A binder for this site on YoqH, a protein from Bacillales, faces a problem of mixed chemistry. It must cover β-strands bearing small, aliphatic and aromatic side chains while accommodating the hydroxyls and charges among them, since burying a polar group without a partner is costly.

Target sequence: MFKRLTVLLIIFLLHAGTIQAQTFTYPCSIVLHPVRDIPNARGAALITKVKKPYTDLPMSPVRERQSVGIYADWMPLPSSFGEYDRYEGFAQIPGEISWRFKMYPVKEDAPSWFGGTPWAGKFDEISLELPANTQVQVRLSDSKTQRLGPAVLQNTLSGCRS

Starting design, a 64-residue minibinder: DPALQRVIRLILEGRPKEAVAEYRKAVAEGRKTKSKEEIGEFRLQVKVALHHVFKGAEKYLKDQ

Predicted starting complex, target first:
């Protein structure tokens, strides 16, 4: 048993010496690309760290959380895709954990010239570091059933490595 | 993109007027070498940062 463990440690140490560490750079902004034929829809996400107080009292100690913000513009009505009434933001570490959060329509000063509306949302309670393979998505959703539908915009956080 | 990083950092530091000034400079310079789609993506990335920090964030980029 020690010989196999020793070989694994040597291989790991050799790879550690040759692997350039890629650090996740905060803040990071990524573009969210269409995964459906929605020619006018565009999105972006912001990944950052936020400080949140433990209590409502003045001078409360703070905790650090990771935050995912999404802005998506010229989004079609969710109902044009099926039985959906909203968009939700979604972040997933594949095979591990996911987070979903509501998005809301943003008021515009003038009617959309390209159809659709902008939507925005954020989730700022992520308590672990997001790896580069994290998926960030805008997904369809049905508020009546809480059913989460397919993604319409997405990207990974691979562009956040330095 | 260094320009995007500067704009986002100004927004996160609570300096939206300076961020808008840097944004306008970056867009004017970017129009020389970047497509309308690339400029639009830059704008969206700034919009998500503004909306992340400020309520009513659309007012800062109204005339863009």
């Amino acid at each position: 048993m020690f010989k196999r463990l020793t070989v694994l440690l040597i291989i790991f140490l050799l790879h550690a010496g040759t692997i350039q560490a890629q650090t996740f750079t905060y803040p990071c902004s990524i573009v969210l690309h269409p995964v459906r034929d929605i020619p006018n829809a565009r999105g972006a996400a912001l990944i950052t760290k936020v400080k949140k107080p433990y209590t409502d009292l003045p001078m409360s100690p703070v905790r650090e959380r990771q935050s995912v913000g999404i802005y998506a513009d010229w989004m079609p009505l969710p109902s044009s895709f099926g039985e959906y009434d909203r968009y939700e933001g979604f972040a997933q570490i594949p095979g591990e954990i996911s987070w979903r959060f509501k998005m809301y329509p943003v008021k515009e000063d003038a009617p959309s010239w390209f159809g659709g509306t902008p939507w925005a949302g954020k989730f700022d309670e992520i308590s672990l570091e997001l790896p580069a393979n994290t998926q960030v998505q805008v997904r369809l959703s049905d508020s009546k059933t809480q059913r989460l539908g397919p993604a319409v915009l997405q990207n990974t956080l691979s562009g956040c490595r330095s | 993109d260094p320009a995007l990083q500067r704009v986002i950092r100004l927004i996160l530091e609570g300096r939206p007027k300076e961020a808008v000034a840097e944004y306008r400079k970056a867009v004017a310079e970017g129009r020389k070498t970047k497509s309308k789609e690339e400029i639009g993506e830059f704008r969206l990335q700034v919009k998500v940062a503004l909306h992340h920090v400020f309520k009513g964030a659309e007012k800062y980029l109204k005339d863009q």

Every structure and binding outcome here was computed, and none was measured. Each design was built on the best so far, the incumbent, and compared with it. All replacements were in the binder.

The first design changed Lys36 to Pro in helix 3, where lysine had no lasting contact with the target. Predicted affinity was essentially unchanged. Proline made no contact either, and was probably tolerated because it lay near the start of the helix.

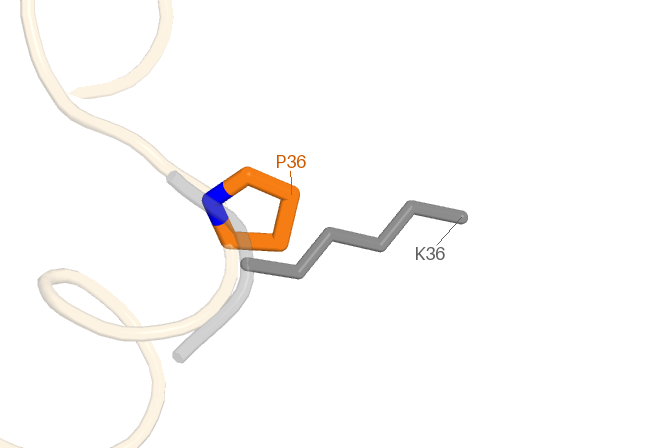
Lys36 to Pro, with the old side chain gray and the new one orange; target residues, blue in the close-ups, are too distant to appear here. The close-ups each come from a single predicted structure, whose polar contacts are dashed; the text counts only contacts that most of the models share.

Gln45 to Asn and Val48 to Leu came together in helix 3. Gln45 had hydrogen-bonded to the side chain and backbone of target Ser29, while Val48 sat against target Ala44, Ala45, Leu46, Gly69, Ile70 and Tyr71. The result was a large predicted loss. Asn45 kept only the side-chain bond, and Leu48 had the same neighbors as valine. Leucine may have crowded this patch, though neither replacement was tested alone.

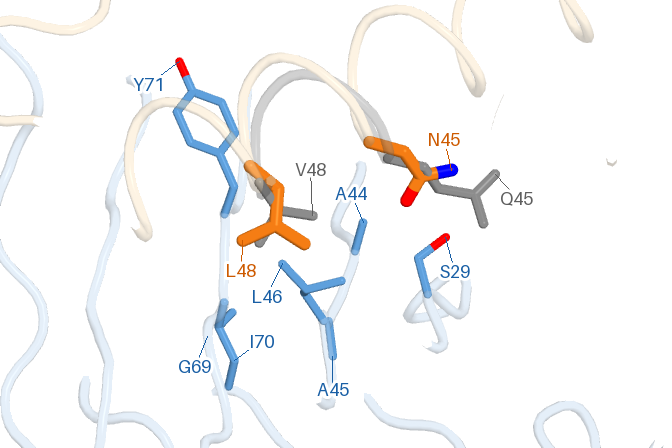
Val48 to Leu and Gln45 to Asn, with target Ser29, Leu46 and Tyr71.

Leu4 to Ile and Leu12 to Ala, in helix 1, accompanied Gln45 to Arg. Leu4 had grazed target Ser29, the hydrogen-bond partner of Gln45, and Leu12 had rested on target Pro27. This design scored below the incumbent. Ile4 remained peripheral, Ala12 lost the proline, and Arg45 touched the serine without bonding to it. Either loss could have contributed.

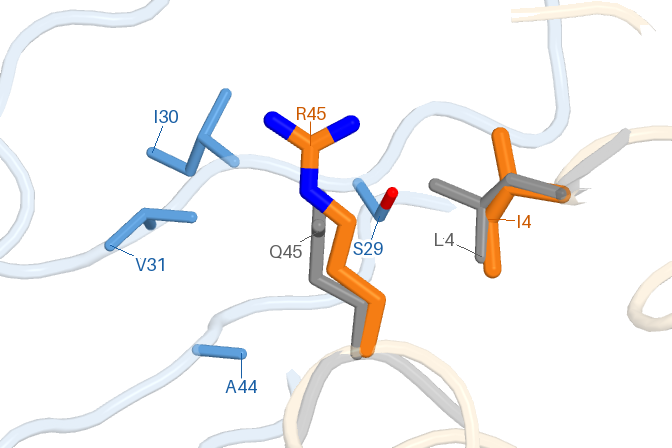
Gln45 to Arg and Leu4 to Ile, near target Ser29 and Val31.

Another design combined Leu4 to Ala with Glu41 to Asp and His52 to Tyr, the last two in helix 3. Glu41 had lain against target Val31, and His52 had contacted target Leu46 and hydrogen-bonded to target Ser67 and Lys122. The score held level. Ala4 stayed marginal, Asp41 added a salt bridge to target Arg42, and Tyr52 bonded instead to the backbone of target Ile70 and Gly121. Gains and losses may have canceled.

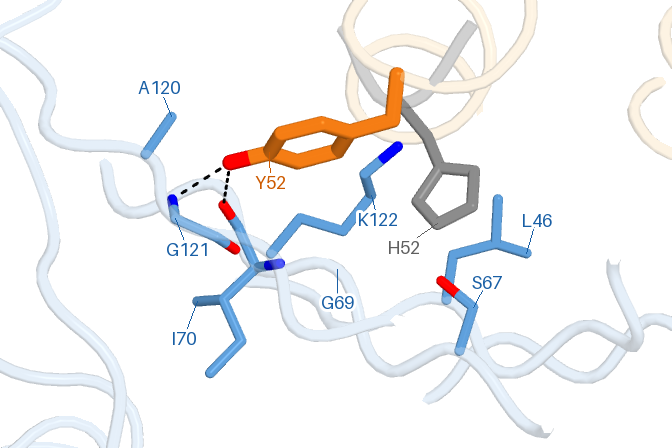
His52 to Tyr, with target Leu46, Ser67, Ile70, Gly121 and Lys122.

Ala49 to Ile enlarged a helix 3 residue that had only brushed target Leu46. Predicted affinity decreased. Isoleucine pressed against that leucine, but the binder shifted and its His52 left target Leu46 and Ser67, suggesting there was little room for added bulk.

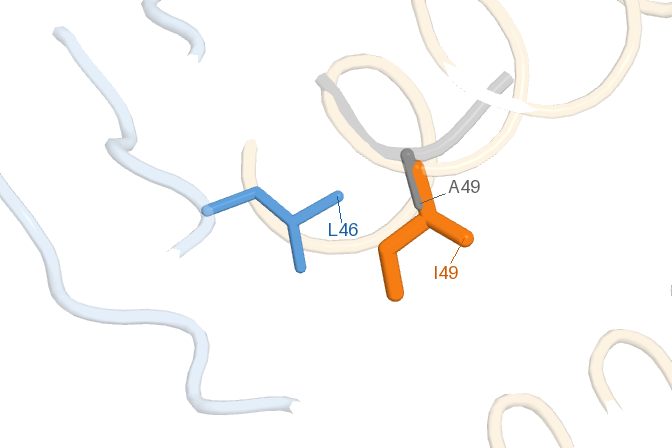
Ala49 to Ile, beside target Leu46.

Ala49 to Leu was paired with Lys47 to Gln, replacing a lysine that had touched and hydrogen-bonded to target Tyr71. The pair was computed to be unfavorable. Gln47 lost the bond, Leu49 met target Leu46, and binder His52 again lost its partners. The repetition pointed toward crowding at position 49.

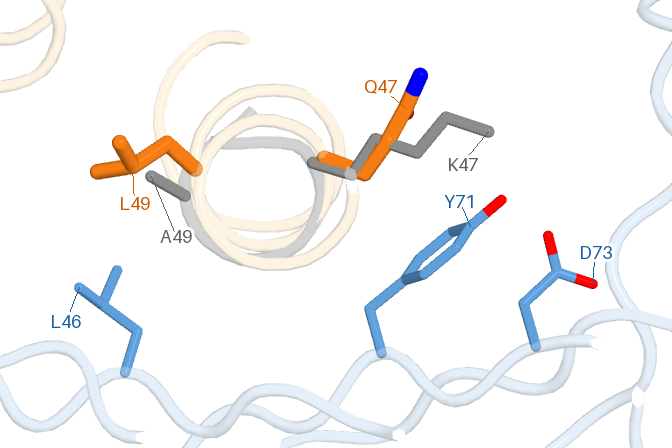
Lys47 to Gln and Ala49 to Leu, with target Leu46, Tyr71 and Asp73.

Leu12 to Tyr put an aromatic ring where leucine had covered target Pro27. This design was inferior by the score. Tyrosine left the proline for target Leu46 and Thr48. As alanine had also abandoned it, the nonpolar contact with proline appeared worth keeping.

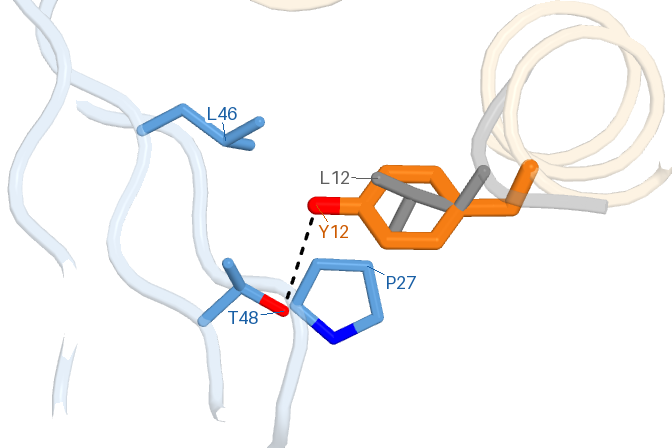
Leu12 to Tyr, with target Pro27, Leu46 and Thr48.

In the loop after helix 3, Glu58 to Ala removed a charge that had skimmed target Val106 and Lys107. Predicted affinity hardly moved. Alanine only grazed target Glu108, suggesting that the glutamate side chain had contributed little.

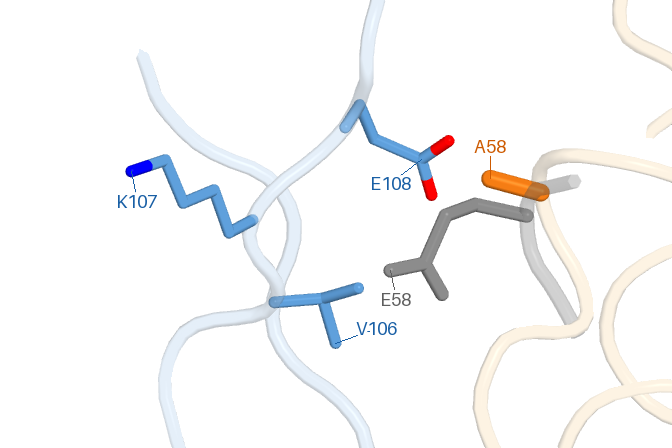
Glu58 to Ala, near target Val106, Lys107 and Glu108.

Glu58 to Trp was then tried with Leu4 to Ala, both at the fringe of the interface. The design scored about even with the incumbent. Tryptophan found no stable partner and Ala4 still brushed target Ser29. Binder Gln45 and His52 each lost a hydrogen bond, at no evident cost.

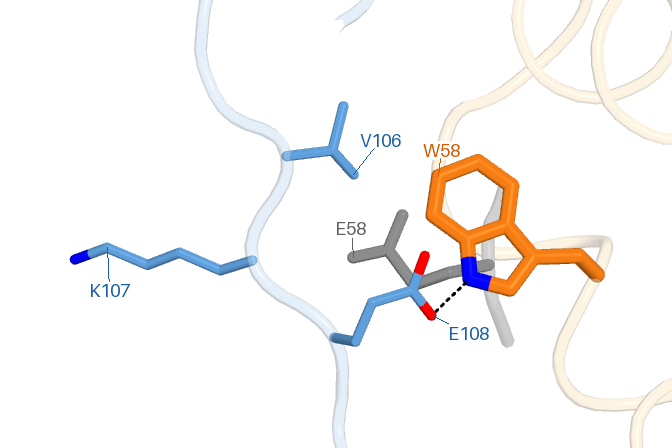
Glu58 to Trp, near target Val106, Lys107 and Glu108.

Gln45 to Ser shortened the residue that had spanned target Ser29 and Val31. It was computed to be neutral. Serine still hydrogen-bonded to target Ser29, so the reach of glutamine seemed dispensable. This also cast suspicion on Leu48 in the earlier design containing Asn45.

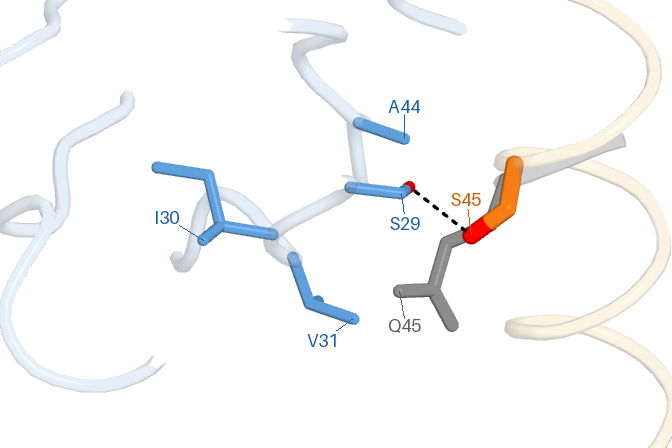
Gln45 to Ser, with target Ser29, Ile30, Val31 and Ala44.

Glu58 to Gly removed the side chain that had skirted target Val106 and Lys107. It brought a predicted gain, and this design became the incumbent. Gly58 lay lightly against target Asp109, which gained a salt bridge from binder Lys47 and a hydrogen bond from binder His51. Since alanine and tryptophan had not helped, the likely cause was glycine's backbone freedom, letting the loop settle differently.

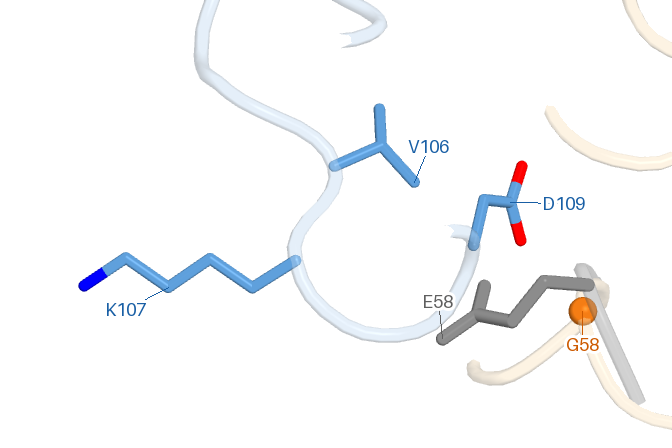
Glu58 to Gly, with target Val106, Lys107 and Asp109.

Lys47 to Ala, His52 to Tyr and Lys55 to Gly followed. Lys47 had contacted target Tyr71 and Asp109, His52 had lain among target Leu46, Thr48, Ser67 and Lys122, and Lys55 in the loop had lacked a partner. The design scored above the incumbent and succeeded it. Ala47 still touched target Tyr71, Tyr52 kept the bond to target Ser67, and Gly55 brushed target Glu108. Binder Ala57 now also met target Tyr71, while binder His51 met target Val106 and Ala120. Closer nonpolar packing may have outweighed the lost salt bridge, but no single replacement could be credited.

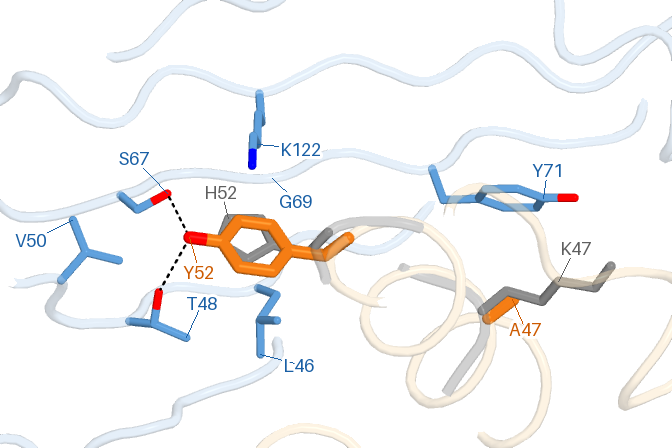
His52 to Tyr and Lys47 to Ala, with target Leu46, Ser67, Tyr71 and Lys122.

Ala57 to Asp altered a loop residue that had rested on target Tyr71 and hydrogen-bonded through its backbone to target Asp109. A predicted loss followed. Aspartate gave up both contacts, and the backbone bond from binder Gly58 to target Asp109 vanished too. A carboxylate probably fitted poorly between an aromatic ring and acidic neighbors.

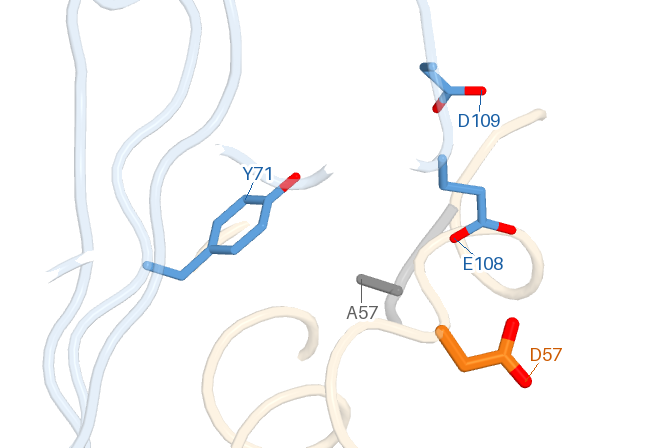
Ala57 to Asp, with target Tyr71, Glu108 and Asp109.

Glu41 to Arg, Ala47 to Lys and Gly56 to Leu enlarged residues touching target Val31, Tyr71 and, faintly, Asp109, respectively. Predicted affinity decreased sharply. Arg41 stayed on the valine, Lys47 formed a salt bridge with target Asp73, and Leu56 met target Glu108. However, binder Leu44 and Ala57 both left target Tyr71, a plausible cost that could not be traced to one replacement.

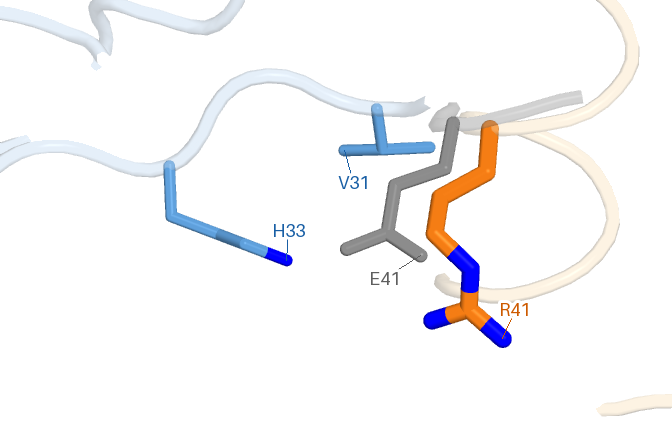
Glu41 to Arg, with target Val31 and His33.

Ile8 to Phe, Glu41 to Asp and Ala57 to Ile were combined. Ile8 in helix 1 had bridged target Pro27 and Leu46, while the other two had touched target Val31 and Tyr71, respectively. The design scored far below the incumbent. Phe8 moved to target Ser29, Asp41 paired with target Arg42, and Ile57 kept the tyrosine contact but lost its backbone bond. Asp41 had appeared in a neutral design, making the two bulkier residues likelier causes.

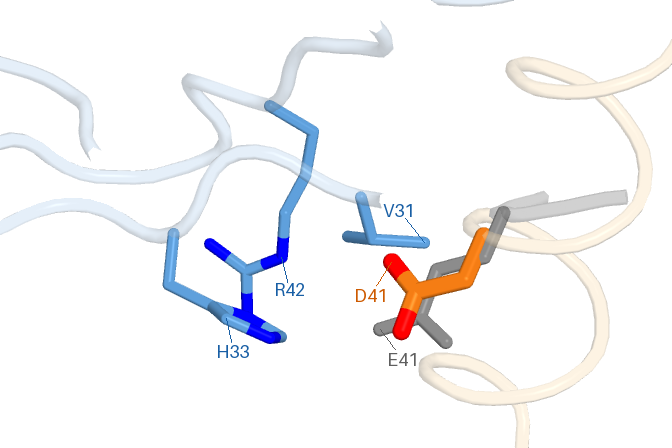
Glu41 to Asp, with target Val31, His33 and Arg42.

Gly56 to Lys and Lys62 to Arg changed the terminal loop, where glycine had grazed target Asp109 and lysine had lacked a partner. The pair was computed to be favorable and was carried forward. Both new residues lightly touched target Glu108 and Asp109, and binder Tyr52 gained a backbone bond to target Lys122. Attraction to the acidic patch was plausible, although neither formed a salt bridge.

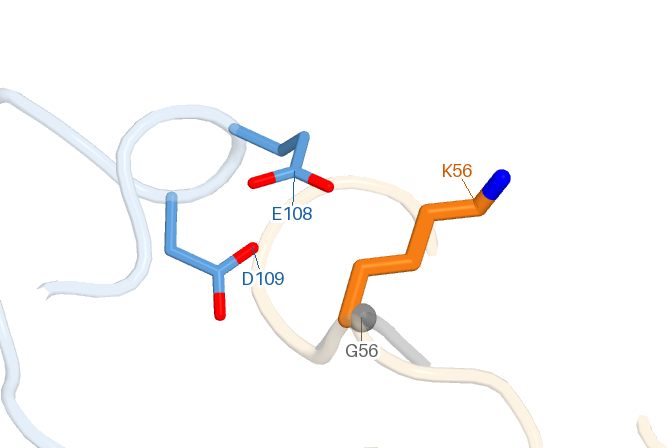
Gly56 to Lys, near target Glu108 and Asp109.

Ala57 to Lys placed a positive charge where alanine had contacted target Tyr71 and Asp109. The design was inferior by the score. Lysine touched both but lost the backbone bond, as aspartate and isoleucine had. Size therefore seemed to matter more than charge here.

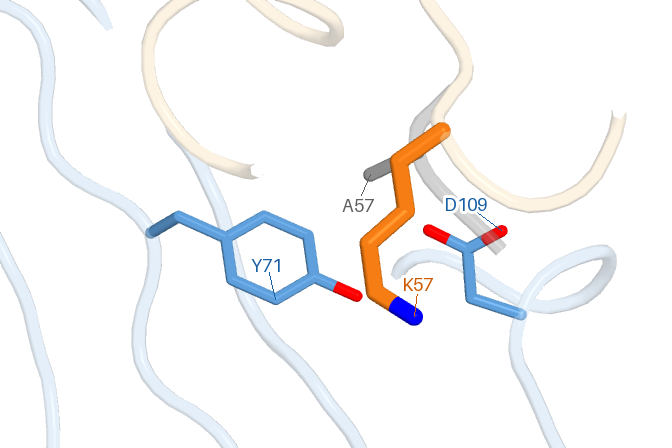
Ala57 to Lys, with target Tyr71 and Asp109.

The best design carried Lys47 to Ala, His52 to Tyr, Lys55 to Gly, Gly56 to Lys, Glu58 to Gly and Lys62 to Arg. It showed a large predicted gain over the start, with a confidently modelled interface.

Final sequence: DPALQRVIRLILEGRPKEAVAEYRKAVAEGRKTKSKEEIGEFRLQVAVALHYVFGKAGKYLRDQ

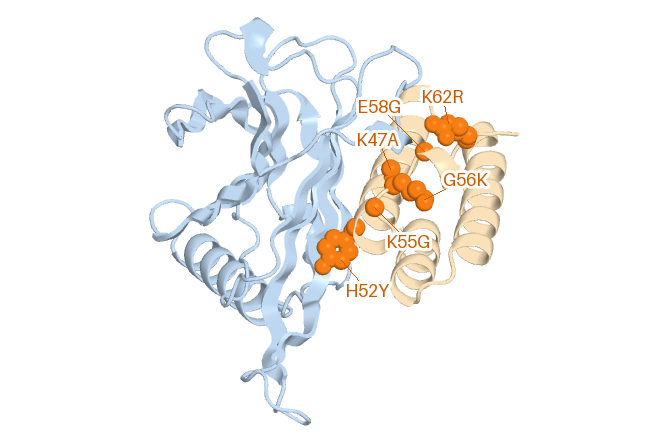
The final complex, with the target pale blue, the binder pale orange and side chains differing from the start as orange spheres.

Against this target, the predictions favored a closely fitted nonpolar core: binder Ile8 and Leu12 on target Pro27, binder Val48 across the strands, and binder Leu44, Ala47, His51 and Ala57 around target Tyr71. At its edges, they favored a hydrogen-bonding residue at binder position 45, glutamine or serine, facing target Ser29, and a polar ring at 52 reaching target Ser67. In the binder's loop, they favored glycine at 58, backbone bonds to target Asp109 and, tentatively, basic residues at 56 and 62. They disfavored larger side chains at binder positions 49 and 57, probably also at 8 and 48, and replacements that uncovered target Pro27.